Interviewer: The target is a phage tail protein.

Target sequence: MTGKIRTLGPGIFKITDAANGHDFSADLTKAQLNPSNSSDDPTKYLDGSEETNTSTTWTFEGTVGDDFSENGVSVWLFDHAGQTLAAEFVPNKDGKVKWTFNVTITPVAVGGDVKSKNTNDLSLPATNVAHAAYTKV

Starting binder: SERERRGEELLENEIYLLRVFIEKVKERNSKNPVETVEMAAPHMFKLFEKKLRRIMGPGGEEFVRRRMRILREAYEEEMEELREELRNN

This is the structural model for those sequences.
Amino acid sequence: MTGKIRTLGPGIFKITDAANGHDFSADLTKAQLNPSNSSDDPTKYLDGSEETNTSTTWTFEGTVGDDFSENGVSVWLFDHAGQTLAAEFVPNKDGKVKWTFNVTITPVAVGGDVKSKNTNDLSLPATNVAHAAYTKV
Amino acid sequence: SERERRGEELLENEIYLLRVFIEKVKERNSKNPVETVEMAAPHMFKLFEKKLRRIMGPGGEEFVRRRMRILREAYEEEMEELREELRNN
């Protein structure tokens, strides 16, 4: 039995779609799959009772080092923007767990400070979040 | 000011990216394009605001607030156009 694994990485984040796959793992310096809960304002009734609906949304958040080449992350995001694609996130390859979900790809700003190493943040909506066994390759 | 110039350029680029995103969604997620944009756009705005606040720094809150309003207004105009396009088949 593997002991507790408390570190992020070495791990994986990649788009697993057969036609539009892309591996972000070597570009990410931060990676996090976050739930967020929201509630409607309560409906208040004459008898003093209240009713509230809640929902949960998931987000994949990360930070990538920019790559301005034709094979870079910014080009890939622009070229696939508007697609909703299957993805997987493995926080630690030794943890034997992967997280699977769909993300909607959005473009990011290109550029930054001259003569500096630049990064961009990612915030991609995620749906159909689940987990499964991961076998290290 | 230089900060304000950089902020304006960032806003212009973000509005362009929003339009590009909406057009690509129409091409690639045509079944539920409004829902797709509504789900994703807040993430784009959150990242834009973060970057704009970093550029403007302390004391730039009013500039940031005004630019976020402009971005949201542009978004609402684009969404109205999208909804109307879909209504007309």

All structures and effects on binding here are a computer model's presumably reasonable guesses, not measurements.

The first mutation is L47E, in the binder's second helix, where leucine rests against target D121, L122 and S123. Does it raise, lower or preserve binding?

Designer: It lowers predicted binding. Glutamate loses target L122 and brings a negative charge near D121, which probably repels it. The starting binder remains the parent sequence.

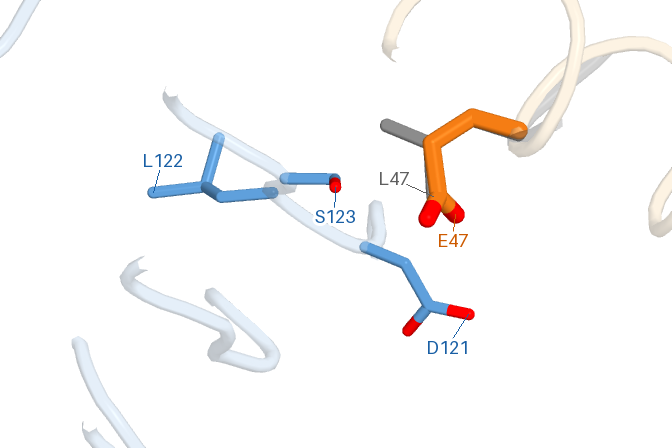
L47E beside target D121, L122 and S123, with the old side chain gray, the new one orange and target residues blue. Dashes in these pictures mark polar contacts in a single prediction; the description keeps to bonds found in a majority of the models.

Interviewer: R6, in the binder's first helix, only grazes target D113. Which binds more tightly, the R6E design or the parent sequence?

Designer: Neither; they look equivalent in the prediction. Glutamate finds no lasting contact, and the original one seems to matter little. R6 stays.

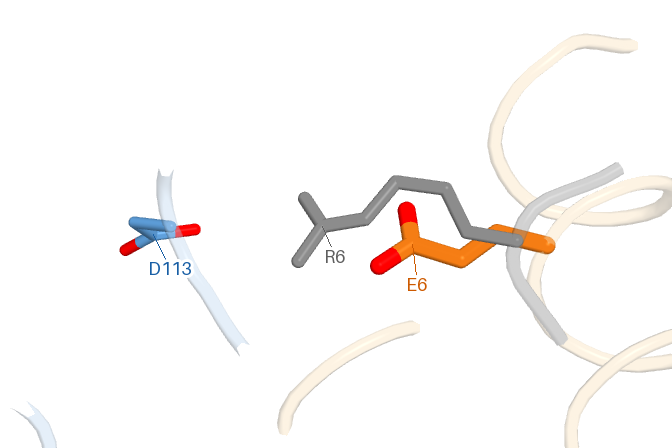
R6E with target D113.

Interviewer: Binder L17, also in the first helix, lies against target P107 and V108. If the parent sequence acquires L17V, which way does binding move?

Designer: Downward, the model suggests, so L17 stays. Valine keeps target P107 but loses V108, and binder F21 loses target T104. The shorter side chain probably lacks the reach.

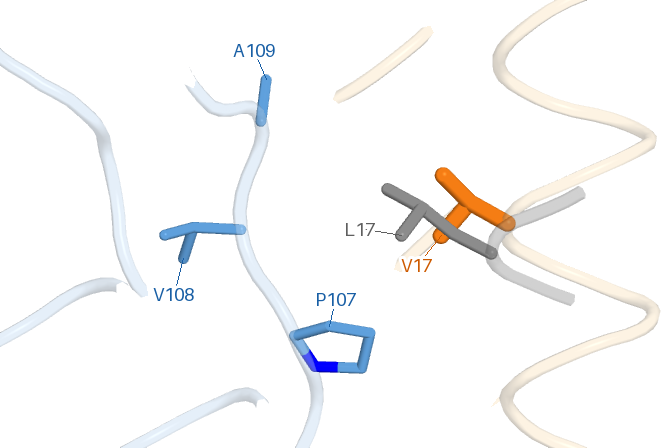
L17V with target P107, V108 and A109.

Interviewer: Binder K50, in the second helix, forms a salt bridge with target D121. Your call on K50L: keep, cut or indifferent?

Designer: Indifferent; predicted binding is flat. Leucine makes no stable contact, so the bridge appears dispensable, perhaps because water screens the charges. The parent sequence is unchanged.

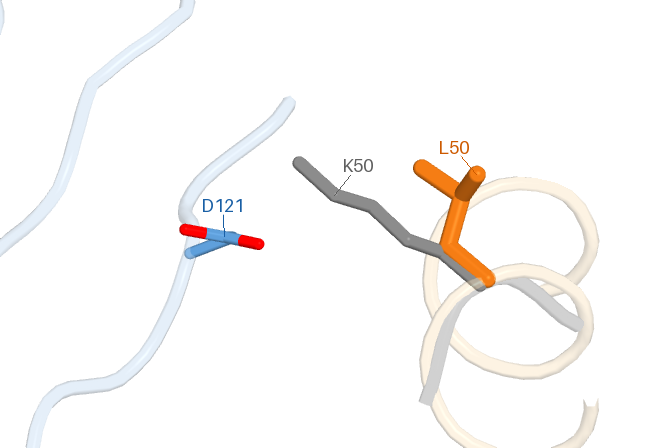
K50L with target D121.

Interviewer: Back to binder L47, against target D121, L122 and S123. Does L47Q leave binding better or worse?

Designer: Worse, as modelled. Glutamine retains only target D121. It is uncharged, so losing leucine's nonpolar packing seems costly even without repulsion.

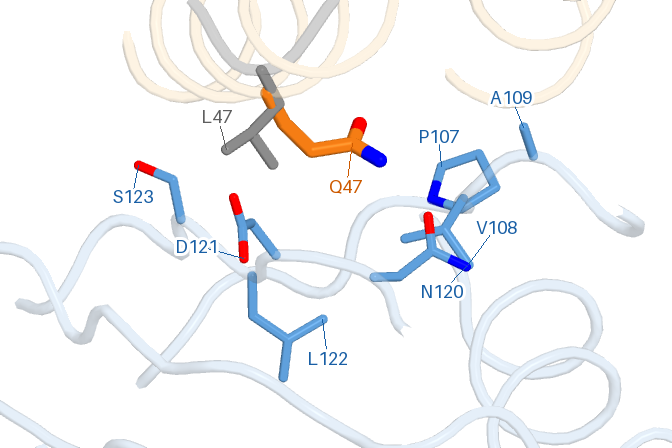
L47Q among target residues including D121, L122 and S123.

Interviewer: L47N puts a shorter amide against that same stretch. Does it raise, lower or preserve binding?

Designer: It lowers computed binding, and leucine stays. Asparagine touches target D121 and hydrogen-bonds to its backbone, which apparently cannot compensate for losing L122 and S123. Elsewhere, binder F21 gains target A81, while binder N29 loses its bond to target T84.

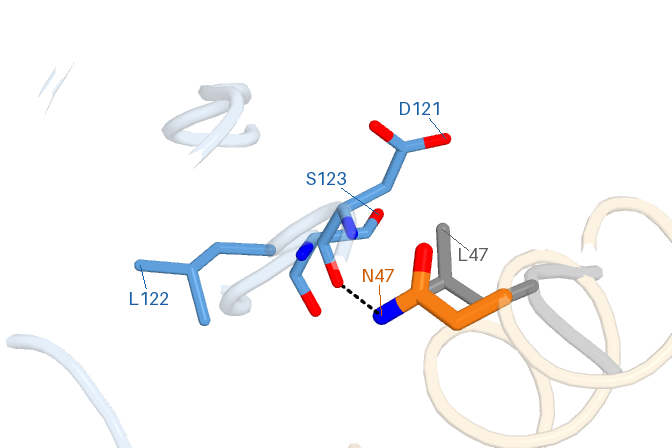
L47N with target D121, L122 and S123.

Interviewer: Binder F21, in the first helix, nestles against target G82, T104, T106 and P107. Which binds more tightly, F21W or the parent sequence?

Designer: The parent sequence is predicted to, so it stands. Tryptophan keeps target T106 and P107, adds A81 and hydrogen-bonds to the I105 backbone, but loses G82 and T104. The smaller ring probably fits this surface better.

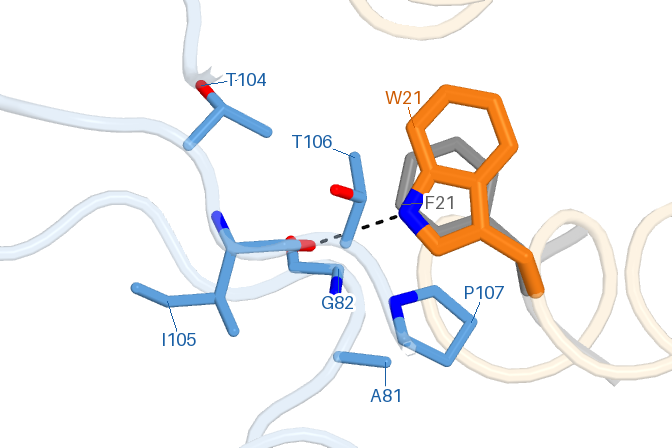
F21W with target A81, G82 and T104 through P107.

Interviewer: Suppose L17W enlarges the binder side chain lying on target P107 and V108. Where does binding go?

Designer: Downward, by the prediction. Tryptophan touches target F78 and P107 but loses V108. Binder F21 also loses target T104, and binder M44 loses target P107. With both smaller and larger replacements faring worse, leucine seems well sized, and it stays.

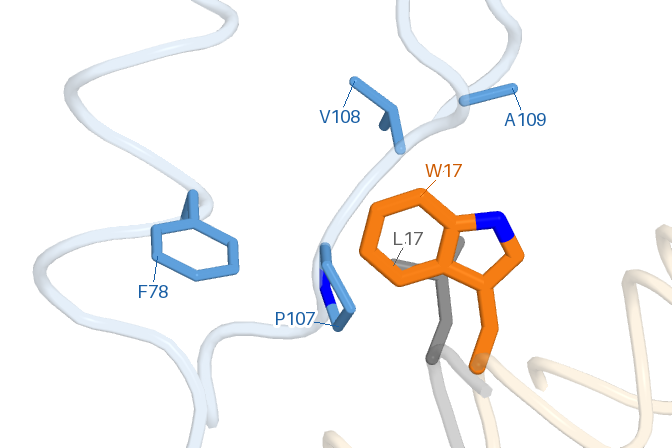
L17W with target F78, P107, V108 and A109.

Interviewer: Binder K51, in the second helix, hydrogen-bonds to target N120. Keep, cut or indifferent on K51Q?

Designer: Keep; predicted binding improves. Glutamine gives up that bond and merely brushes target A109, so the contacts don't explain the gain. This design becomes the parent sequence.

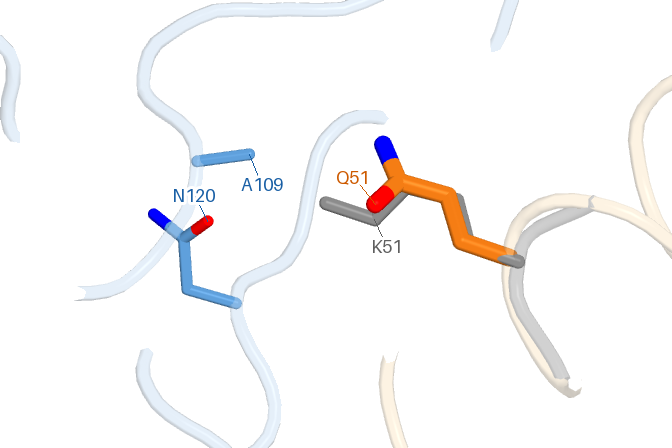
K51Q with target A109 and N120.

Interviewer: L47I swaps the binder's leucine for its isomer beside target D121, L122 and S123. Better or worse than the new parent sequence?

Designer: Worse, in the model, so it is dropped. Isoleucine touches the same residues, while binder K50 gains packing against target D121 and binder Q51 bonds to target N120. Those contacts don't account for the decline; branching nearer the backbone may suit the helix less.

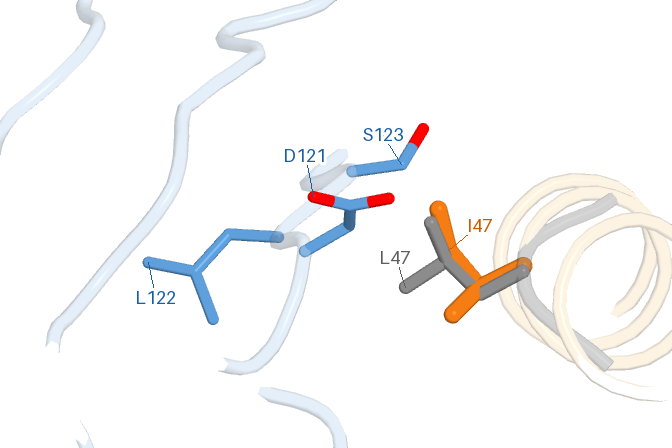
L47I with target D121, L122 and S123.

Interviewer: Binder V25, in the first helix, sits against target G82. Does V25M raise, lower or preserve binding?

Designer: It lowers predicted binding sharply. The binder cannot be placed reliably, so its new contacts are unknown. Glycine allows a close approach, and methionine may simply be too long. V25 stays.

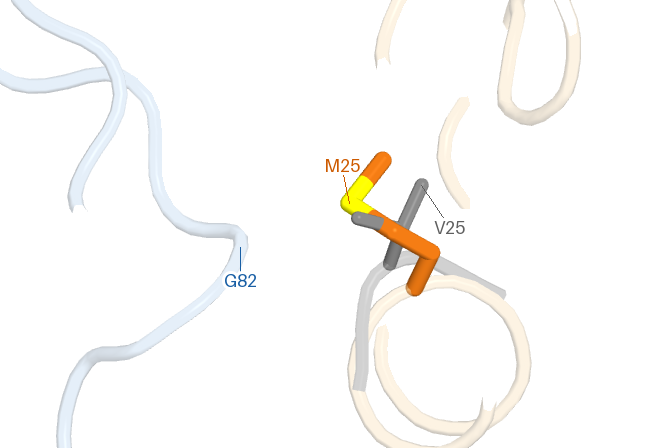
V25M with target G82.

Interviewer: N29, in a binder loop, hydrogen-bonds to target T84 and the G82 backbone. Which binds more tightly, N29Q or the parent sequence?

Designer: The parent sequence, as computed, so N29 remains. Glutamine holds no consistent contact. Its extra methylene probably moves the amide out of bonding position.

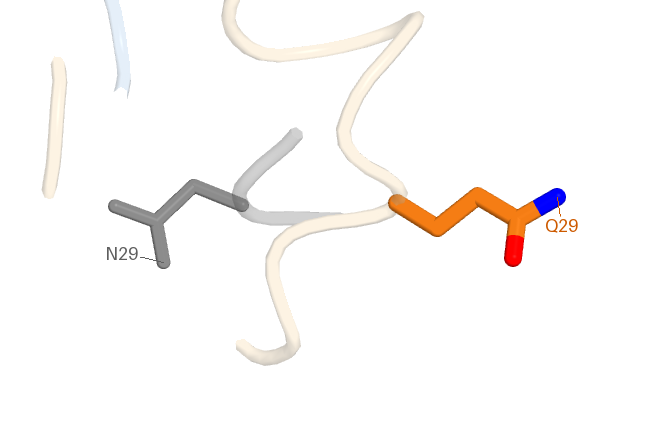
N29Q, with the old binder overlaid on the new pose and no target residue near enough to draw.

Interviewer: Binder V20, in the first helix, touches target F78. If it becomes tyrosine, V20Y, which way does binding move?

Designer: Strongly upward, the model predicts. Tyrosine lies against target F78 and A81 and hydrogen-bonds to the F78 backbone. Its ring likely covers more surface while its hydroxyl anchors it. V20Y joins K51Q in the parent sequence.

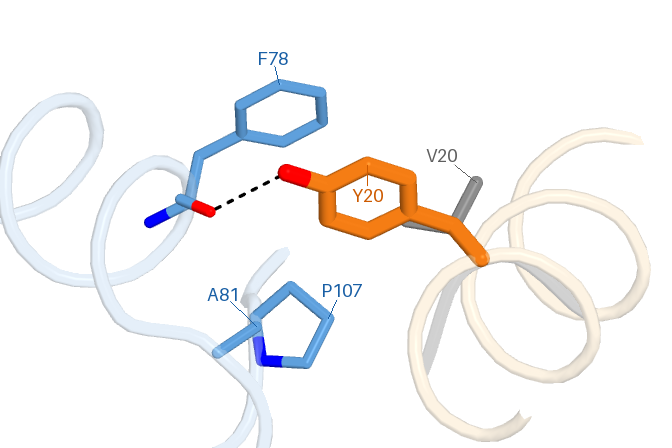
V20Y with target F78, A81 and P107.

Interviewer: In this background, binder L47 still meets target D121, L122 and S123. Your call on L47Q here: keep, cut or indifferent?

Designer: Cut; expected binding worsens. Glutamine bonds to the target's D121 backbone and touches S123, but loses L122. Binder H43 and K46 lose their hydrogen bonds to target S123, though H43 gains one to target T59. Again, an amide seems a poor substitute for leucine's fit.

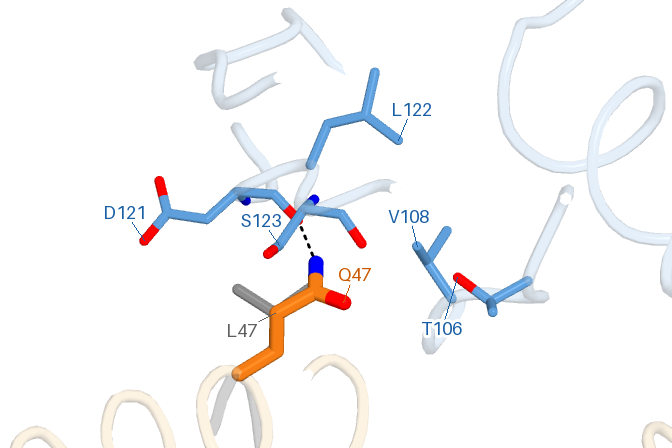
L47Q with target T106, V108, D121, L122 and S123.

Interviewer: Binder R28, in the first helix, hydrogen-bonds to the backbones of target D79 and A81 and leans on Q83. Is binding better or worse with R28P?

Designer: Far worse, by the prediction, so R28 stays. Proline has no persistent contact, and binder N29 loses its bonds to target G82 and T84. Proline cannot donate arginine's hydrogen bonds and may also distort the helix, displacing the adjoining loop.

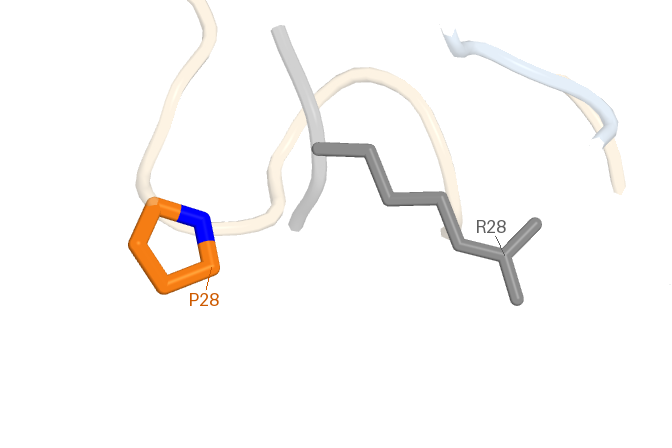
R28P, with the old binder overlaid on the new pose and no target residue near enough to draw.

Interviewer: Binder Q51, in the second helix, just skims target A109. Does Q51R raise, lower or preserve binding?

Designer: It preserves predicted binding. Arginine rests against target A109 and bonds to N120 without evident benefit. Since it is positive like lysine, removing charge alone seems not to explain glutamine's earlier gain. Q51 stays.

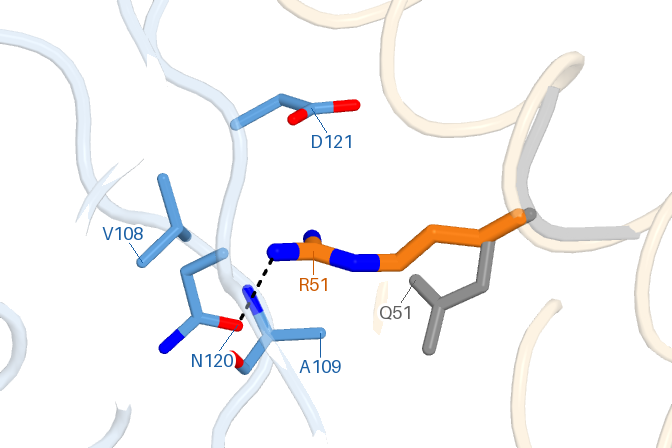
Q51R with target V108, A109, N120 and D121.

Interviewer: Which design is best overall?

Designer: The one carrying V20Y and K51Q, predicted to bind far better than the start, with a confidently modelled interface.

Final binder: SERERRGEELLENEIYLLRYFIEKVKERNSKNPVETVEMAAPHMFKLFEKQLRRIMGPGGEEFVRRRMRILREAYEEEMEELREELRNN

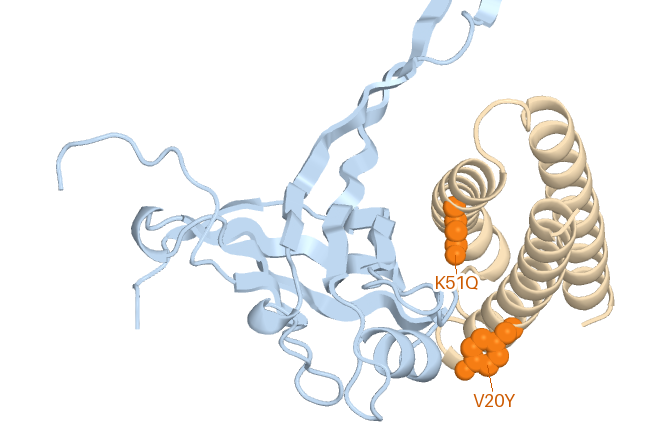
The final complex, with the target pale blue, the binder pale orange, and V20Y and K51Q as orange spheres.

Interviewer: What does this target want from a binder?

Designer: The predictions favor closely fitted packing along the binder's first helix: leucine at 17 against target P107 and V108, tyrosine at 20 against target F78 and A81, phenylalanine at 21 near target T106, and compact valine at 25 over target G82. Beside these, they favor binder R28 and N29, which hydrogen-bond to the target's backbone.

On the second helix, they favor leucine at 47 over every replacement tried, and glutamine or arginine at 51. Binder M39, A40, H43, M44 and K46 also line the modelled interface, but their preferences are untested. Binder R6 and K50 form salt bridges in the final model, although each tolerates a substitution in the starting design.

The predictions argue against polar side chains or isoleucine at binder position 47, resizing 17, enlarging 21, 25 or 29, and proline at 28. An added hydrogen bond seems to help little when the surrounding packing is lost.